A minibinder against RuvC: notebook on one interface

A histidine gives this site its character: aromatic and polar at once, it sits on a helix surface among small residues and can be met by a flat hydrophobic contact or by a hydrogen bond. The target is RuvC, the crossover junction endodeoxyribonuclease, a bacterial enzyme that cuts Holliday junctions during DNA recombination. The binder is a small single-chain protein of 84 residues.

Structures and outcomes alike are computed, not measured: a model predicts each complex, and a score derived from that prediction, not a laboratory assay, settles how each variant ranks.

Target sequence: MRLLGLDPGLRITGWGVIEVTGNRIGHVADGVVRSDDRLSLAARLAQLHGGIVAVLKAYEPVEAAVEETFVNRNPASTLKLGQARGAVMLAPALAGLVVAEYQPSVVKKAVVGTGGAAKDQVGMMIRTLLPGATLETADAADALAIAICHAHYRAGALSLALARAGGGR
Starting binder sequence: MLTLSAELQDEDGNWVELNVALDGDVIAVSGVEEEHALEFYPLAQISVTIFNALRDRNPELKEFVYPSEFGGRPLRFTVTFEEQ

Co-folded model of the target and the binder:
Amino acid sequence: MRLLGLDPGLRITGWGVIEVTGNRIGHVADGVVRSDDRLSLAARLAQLHGGIVAVLKAYEPVEAAVEETFVNRNPASTLKLGQARGAVMLAPALAGLVVAEYQPSVVKKAVVGTGGAAKDQVGMMIRTLLPGATLETADAADALAIAICHAHYRAGALSLALARAGGGR
Amino acid sequence: MLTLSAELQDEDGNWVELNVALDGDVIAVSGVEEEHALEFYPLAQISVTIFNALRDRNPELKEFVYPSEFGGRPLRFTVTFEEQ
């Protein structure tokens, strides 16, 4: 099965697609979607969304995952990141895919074995786990890490999502 | 043949074996609450995935220990390869 990882950003959004077979993972593709910072916010969000739609058509993943974001940074940049994240997540959601969310520490732990690992340790482990990865940018590497995390947590994440939906508040 | 074991450190620092095993390609977790099993399954799977990737590069590697934690207590998974 193919899984999509997404690392949203207004200027650059990373994406990565992996193949999962039993306890083995393989690289399918990775890259980035860029927006033109001279355009309006709405036009930039359309560029990000359209780029992810193209990825979905090209590689046909069956589930998607994204890293959770924080509000503890600059409020204005946090808002724009949230808007970018929304545009990016909407593409797989409209295609009928489950879109799972993971904490940054959980993503790092899934790749390198600890949540406190440095960013360069993540990149080295991605090259080990996915020998075919091009890793054009750190954003693409982060997106592949999110996909790997989802490969390991997807059964539990789906179970929790169904329980919360059924439980309601 | 791959084998998997897991251990959780108790309050006295002793390692206590958990009911975690690998049966073929299937990870089995038993004798624990469902919520704990949901936390142990992905960690066991990560351990096996990393070991497989490391062995692809170095077939002589026979053992890998994946350190983690549960409730602030040290947890570890051991993956071992043994030839028949």

The histidine is target His152. Around it lie target Ala110 and Lys109 on one helix, Thr128 and Leu129 on another, and a polar edge formed by Asn23, Arg24 and Ile25. The starting binder lays its helix 1 across this surface. Its Pro42, Gln45, Ile46 and Thr49 contact His152, its Asp56 forms a salt bridge with target Arg24, and its strand 5 reaches Lys109 and Gly113. Each step below tests a substitution on the current lead, which at first is this starting design.

Step 1. The substitution is R57M, near the end of binder helix 1. The arginine side chain hydrogen-bonds to the backbone of target Arg127 and packs against Thr128. There is reason to expect that R57M makes binding to the target weaker, by a plain margin in the prediction, so Arg57 stays. Met57 only grazes Thr128. Contacts appear elsewhere, including a salt bridge from binder Glu34 to target Arg164, but they do not make up the difference. A likely reason is that methionine cannot replace the arginine's polar hydrogen bond.

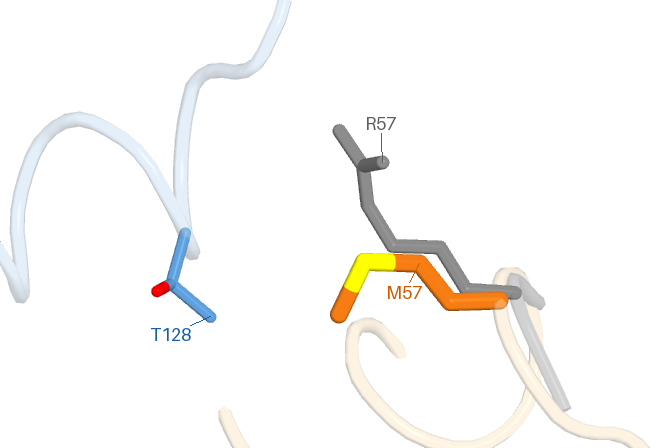
Close-up of R57M beside target Thr128, with the old side chain in gray, the new one in orange, the target in blue, and the old binder laid onto the new pose. Dashes in these pictures mark polar contacts in a single prediction; the discussion ignores those that don't recur across predictions.

Step 2. The substitution is I46E, in the middle of binder helix 1. The isoleucine packs against target Ala110 and His152. Seemingly, the I46E variant's predicted affinity for the target, compared with that of the current lead, is much lower, and Ile46 is kept. The model finds no placement of the variant that can be trusted, so its new contacts cannot be read. Probably a charged side chain is poorly suited to a spot where the old one made hydrophobic contact.

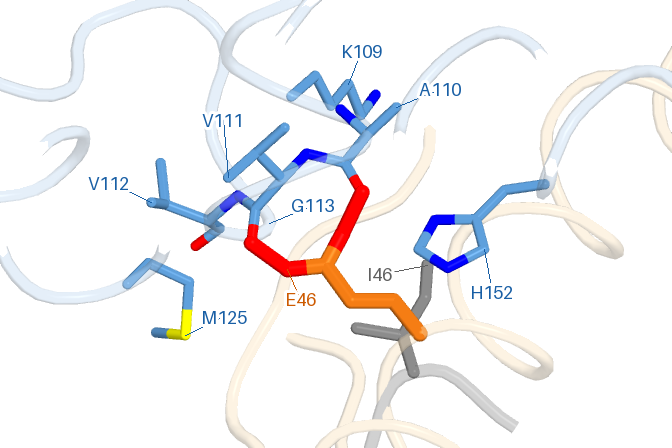
Close-up of I46E with target Lys109, Ala110, Val111, Val112, Gly113, Met125 and His152.

Step 3. The substitution is A53F, further along the same helix. The alanine is small and packs against target Leu129. In the presence of A53F, predicted binding to the target appears greatly diminished, and the lead is unchanged. Again the modelled complex is too uncertain for its contacts to be described. The likely problem is size: phenylalanine is far bulkier than alanine, and the helix already lies close to Leu129 here.

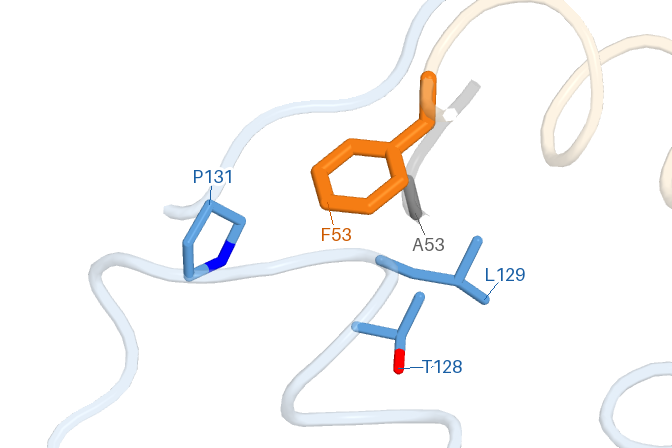
Close-up of A53F with target Thr128, Leu129 and Pro131.

Step 4. The substitution is N52E, on helix 1 facing the polar edge of the target. The asparagine packs against target Arg24. There is reason to expect that N52E makes binding to the target neither stronger nor weaker, as far as the prediction can tell, and the lead keeps Asn52. Glu52 lies only loosely against Asn23 and Arg24, while binder Leu38 comes to pack on Leu160. A negative charge near an arginine might be expected to help, but Asp56 already pairs with Arg24, which may leave little to gain.

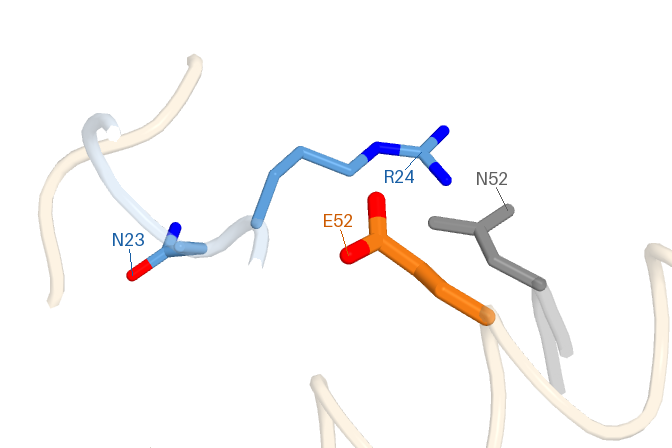
Close-up of N52E with target Asn23 and Arg24.

Step 5. The substitution is E69Q, on binder strand 5. The glutamate is only lightly in contact with target Lys109. Seemingly, the E69Q variant's predicted affinity for the target, compared with that of the current lead, is the same, and Glu69 remains. Gln69 meets Lys109 just as lightly. Removing a charge probably matters little where that charge forms no firm contact.

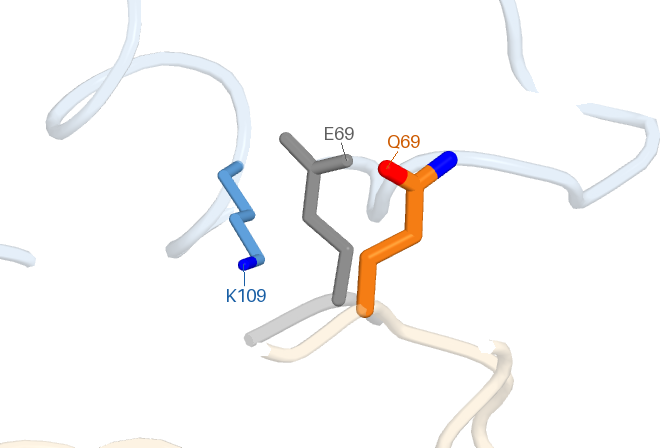
Close-up of E69Q with target Lys109.

Step 6. The substitution is L38N, near the start of binder helix 1. In the current lead, the leucine has no steady contact with the target. In the presence of L38N, predicted binding to the target appears diminished, a plain loss, and Leu38 stays. Asn38 makes slight contact with Leu160, and binder Asn52 gains a side-chain hydrogen bond to the backbone of Asn23. The listed contacts do not explain the drop; a polar side chain close to hydrophobic Leu160 may be part of it.

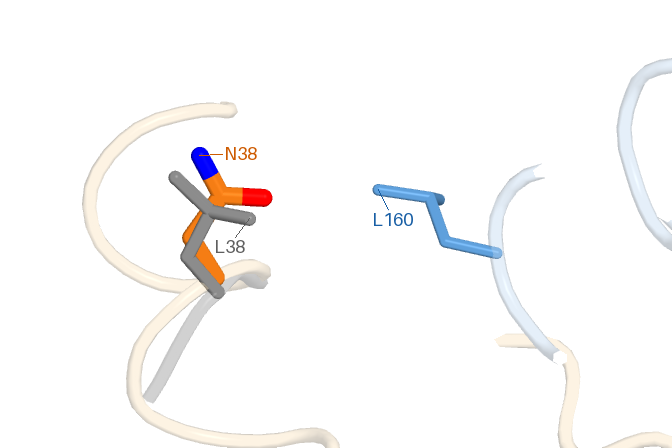
Close-up of L38N with target Leu160, the old binder laid onto the new pose.

Step 7. The substitution is A53L, returning to the helix position that packs against target Leu129. Leucine is hydrophobic like alanine, but larger. There is reason to expect that A53L makes binding to the target much weaker, according to the model, so Ala53 is retained. As with phenylalanine here, no reliable placement emerges. Since both larger hydrophobic side chains fail in the prediction, limited room is the simplest inference.

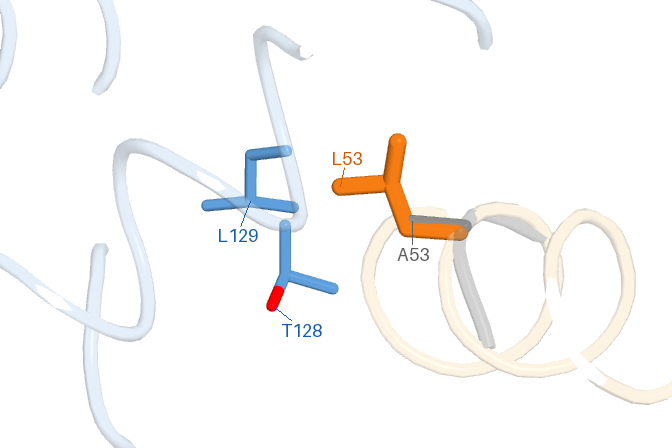
Close-up of A53L with target Thr128 and Leu129, the variant laid onto the earlier design's pose.

Step 8. The substitution is R57S, at the arginine that hydrogen-bonds to the backbone of target Arg127 and packs on Thr128. Seemingly, the R57S variant's predicted affinity for the target, compared with that of the current lead, is lower, by a plain margin, and the lead does not change. Ser57 has no steady contact with the target. The Glu34 to Arg164 salt bridge appears again, along with packing by Leu38 and Tyr41, without rescuing the variant. Serine is polar but short, so reach probably matters here as well as polarity.

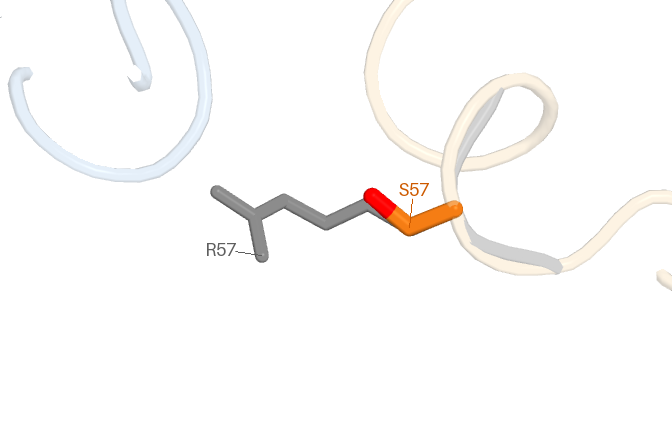
Close-up of R57S, with no target residue near enough to be drawn and the old binder laid onto the new pose.

Step 9. The substitution is P42A, within binder helix 1. The proline packs against target His152 and Tyr153. In the presence of P42A, predicted binding to the target appears enhanced, a plain gain, and Ala42 is carried forward in the new lead. Ala42 keeps its contact with Tyr153 but not with His152. Binder Asp25 now packs on Gly22 and Asn23 and bonds to Asn23 through its side chain rather than its backbone, while Thr49 loses its hydrogen bond to Asn23. Alanine suits a helix better than proline does, which may let the helix settle more favorably.

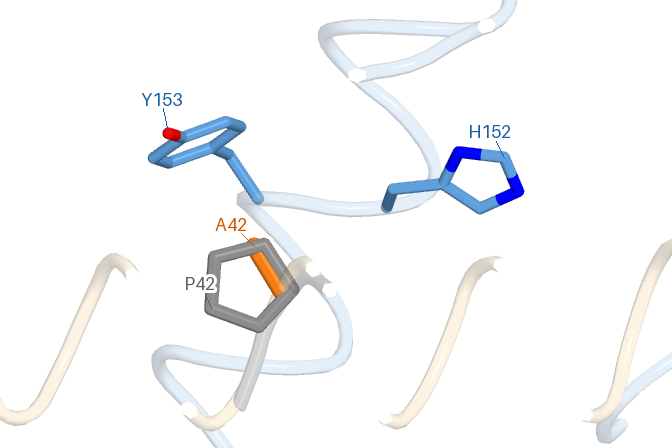
Close-up of P42A with target His152 and Tyr153, the old binder laid onto the new pose.

Step 10. The substitution is L38F, tested with Ala42 in place. In this lead, Leu38 packs against target Tyr153, Gly156 and Ala157. There is reason to expect that L38F makes binding to the target much weaker in the model, so Leu38 stays. Phe38 touches the same three residues, but contacts elsewhere are lost: Val26 and Ile27 with Ser159, and Ile50 with Met125. The larger ring may fit locally only by shifting the rest of the binder.

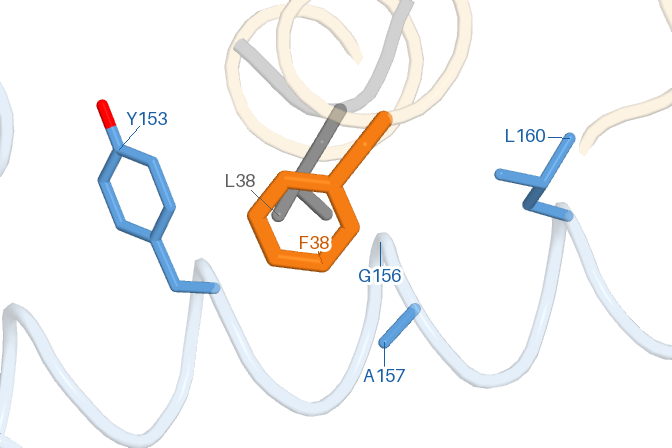
Close-up of L38F with target Tyr153, Gly156, Ala157 and Leu160.

Step 11. The substitution is I27M, on binder strand 4. The backbone at Ile27 hydrogen-bonds to target Ser159. Seemingly, the I27M variant's predicted affinity for the target, compared with that of the current lead, is lower, a plain loss, and Ile27 remains. Met27 only brushes Ser159, and the backbone hydrogen bond is gone. Methionine is more flexible than isoleucine, so it may hold the strand less firmly in place.

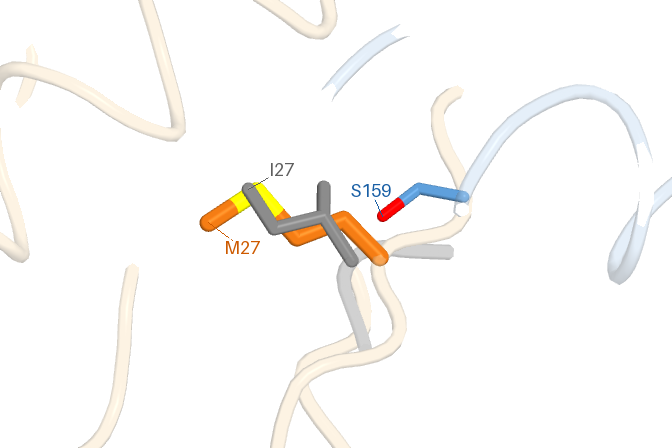
Close-up of I27M with target Ser159.

Step 12. The substitution is V26Q, one residue earlier on strand 4. The valine packs against target Ser159 and Leu162. In the presence of V26Q, predicted binding to the target appears unaffected, and the lead keeps Val26. Gln26 hydrogen-bonds to Ser159 and still packs on Leu162, while Asp25 loses its side-chain hydrogen bond to Asn23. One polar contact gained and another lost may roughly cancel.

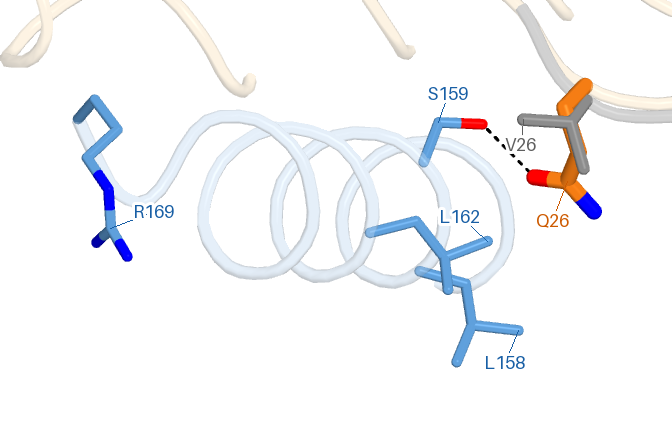
Close-up of V26Q with target Leu158, Ser159, Leu162 and Arg169.

Step 13. Two substitutions come together, E39T and R57K, both on helix 1. Glu39 forms a salt bridge with target Lys109; Arg57, in this lead, only grazes Thr128. There is reason to expect that the pair makes binding to the target much weaker, as predicted, and both old residues stay. Thr39 barely reaches Tyr153, and Lys57 meets Thr128 as lightly as before. Contacts from Thr49 to His152 and from Tyr66 to Val112 also disappear. Losing the charge pairing with Lys109 is a plausible cause, but the two substitutions are not separated.

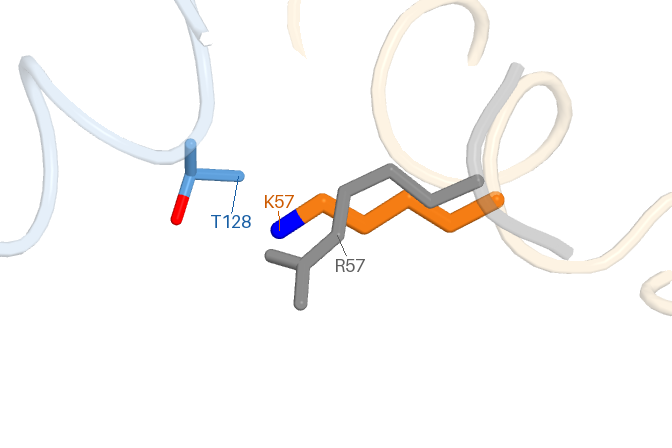
Close-up of R57K with target Thr128.

Step 14. Two more substitutions are made together, Q45H on helix 1 and S68A on strand 5. Gln45 hydrogen-bonds to target Asn23 and packs on His152 and Ala155; the Ser68 side chain hydrogen-bonds to the backbone of Gly113. Seemingly, the Q45H and S68A variant's predicted affinity for the target, compared with that of the current lead, is higher, by a plain margin, and both substitutions are carried forward. His45 hydrogen-bonds to Asn23, Ser159 and the backbone of Ala155, and packs on Ala155. Ala68 touches Gly113 only lightly. Asp25 loses its contacts with Asn23, and Glu69 its salt bridge with Lys109. The added polar contacts of His45 may help, though the share of each substitution is unknown.

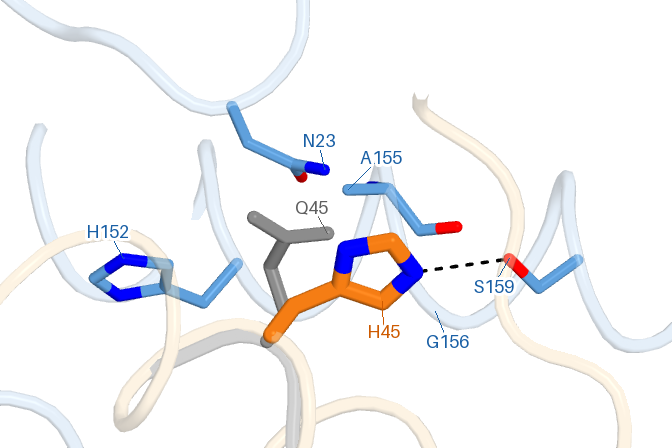
Close-up of Q45H with target Asn23, His152, Ala155, Gly156 and Ser159.

Step 15. Another pair follows, Y41F and L54V, both on helix 1. Tyr41 packs against target Gly156, Ser159 and Leu160, while Leu54 lies lightly against Thr128. In the presence of Y41F and L54V, predicted binding to the target appears diminished, a plain loss, and neither is kept. Phe41 and Val54 touch the same target residues as their predecessors. Thr49 loses its packing on His152, although Ala42 gains some there. These contacts do not clearly explain the result, and the pair leaves the responsible residue open.

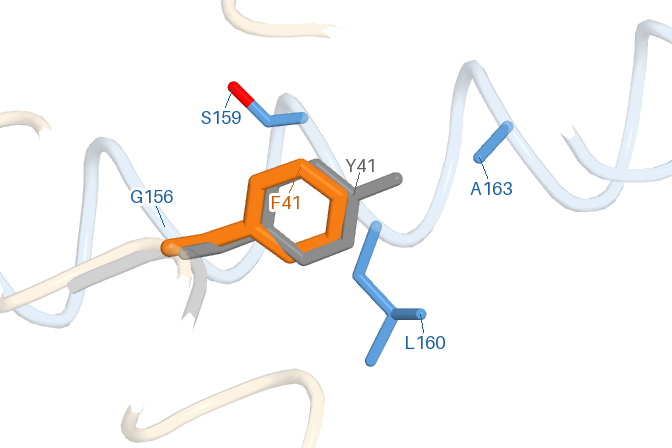
Close-up of Y41F with target Gly156, Ser159, Leu160 and Ala163.

Step 16. The substitution is H45P, at the histidine now bonding to target Asn23, Ser159 and the backbone of Ala155. There is reason to expect that H45P makes binding to the target much weaker in the prediction, so His45 stays. Pro45 still packs on Ala155 but makes none of those hydrogen bonds. Thr49 also loses its packing on Ile25 and His152. Proline has no polar side chain and tends to disturb a helix, and either could contribute.

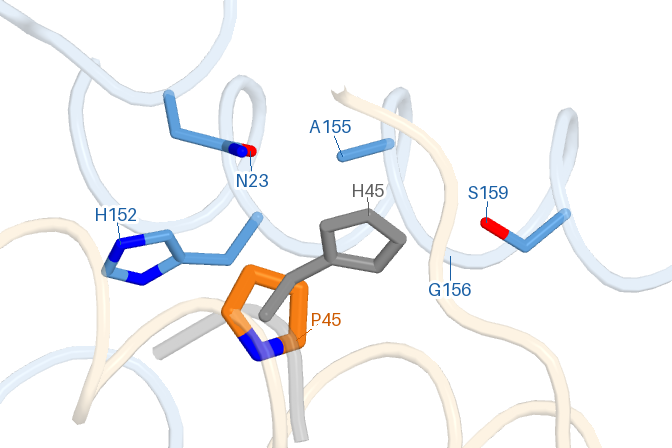
Close-up of H45P with target Asn23, His152, Ala155, Gly156 and Ser159.

Step 17. The substitution is I46A, at the helix position facing target Ala110 and His152, both of which the isoleucine packs against. Seemingly, the I46A variant's predicted affinity for the target, compared with that of the current lead, is much higher, and Ala46 is carried forward. Ala46 packs on His152 but gives up Ala110. Ala42 now packs on His152 too, and the Thr49 side chain exchanges its hydrogen bond to His152 for one to the backbone of Asn23. A smaller side chain may let the helix sit better against the target.

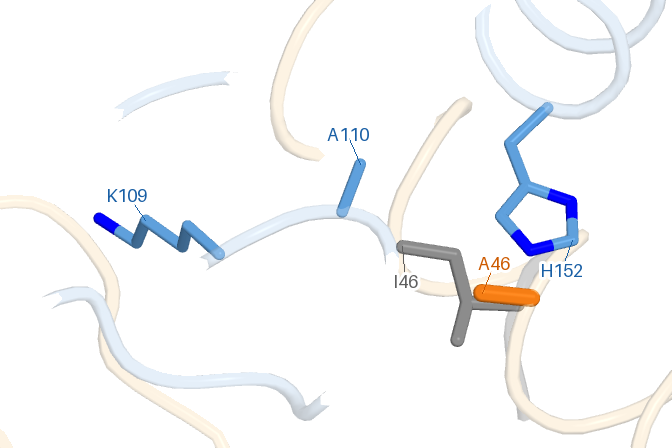
Close-up of I46A with target Lys109, Ala110 and His152.

Step 18. The substitutions are E39L and R57F, made together on helix 1. Glu39 packs on target Lys109 and forms a salt bridge with it; Arg57 packs on Thr128. In the presence of E39L and R57F, predicted binding to the target appears greatly diminished, and the lead is unchanged. The binder is modelled in a different pose, with Leu39 against target Trp15, Ala54, Val55, Ala58 and Tyr59, and Phe57 without steady contact. Exchanging a charged side chain for a hydrophobic one may favor that other surface, but the pair does not show which substitution moves the binder.

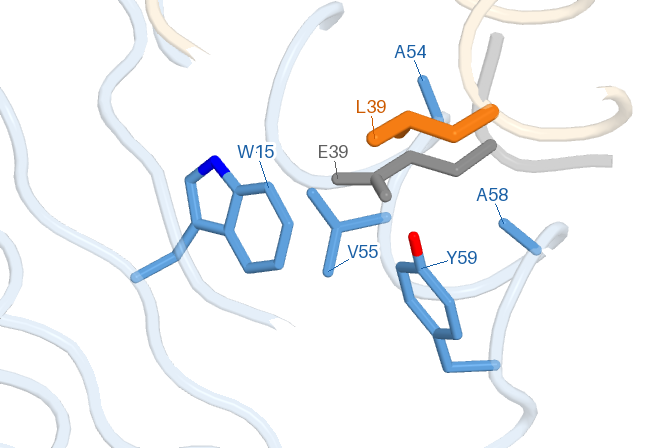
Close-up of E39L with target Trp15, Ala54, Val55, Ala58 and Tyr59, the old binder laid onto the new pose.

The best design overall is the lead from step 17. It carries P42A, Q45H, I46A and S68A, and its predicted binding is much stronger than that of the starting design.

Final binder sequence: MLTLSAELQDEDGNWVELNVALDGDVIAVSGVEEEHALEFYALAHASVTIFNALRDRNPELKEFVYPAEFGGRPLRFTVTFEEQ

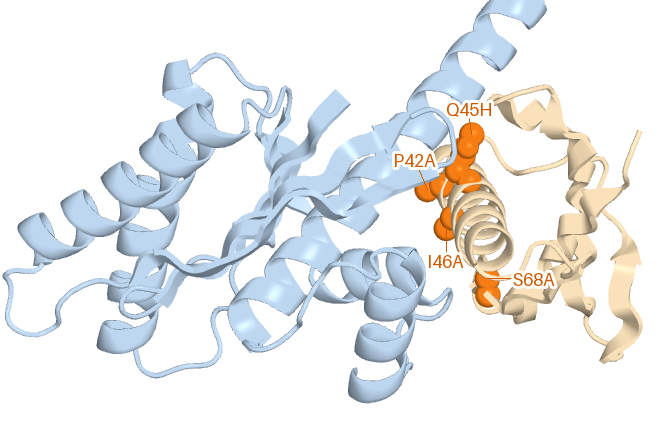
The whole final complex, with the target in pale blue, the binder in pale orange, and the side chains that differ from the start shown as orange spheres.

What this target wants from a binder, as far as the predictions go, is a closely laid helix with small residues at its center and polar ones at chosen points. Facing His152, binder positions 42 and 46 favor alanine: it outranks proline at the first and isoleucine at the second, where glutamate fares very badly. Position 53, against Leu129, also favors alanine, and both leucine and phenylalanine appear too large. Leucine is the best residue tried at position 38, with asparagine worse and phenylalanine much worse.

The polar positions call for more caution. Histidine at 45 can bond to Asn23, Ser159 and the backbone of Ala155; it arrived together with S68A, so its own benefit is not isolated, but proline in its place is strongly disfavored. Glutamate at 39 pairs with Lys109, and both designs that lost it rank far lower, though each also changed position 57. There, arginine is favored over methionine and serine in the starting design, while lysine and phenylalanine were tried only in those pairs. Tyrosine at 41 and leucine at 54 are best kept together until they are tested apart.

On strand 4, isoleucine at 27 is favored over methionine, while position 26 accepts valine or glutamine. Positions 52 and 69 tolerated glutamate and glutamine respectively in the starting design. Asp56 with Arg24, Glu34 with Arg164, and Thr49 with Asn23 and His152 also help form the final modelled interface, but no step substitutes them, so their importance remains untested. The predictions favor avoiding bulk at position 53, negative charge at position 46, and proline within the helix at positions 42 and 45.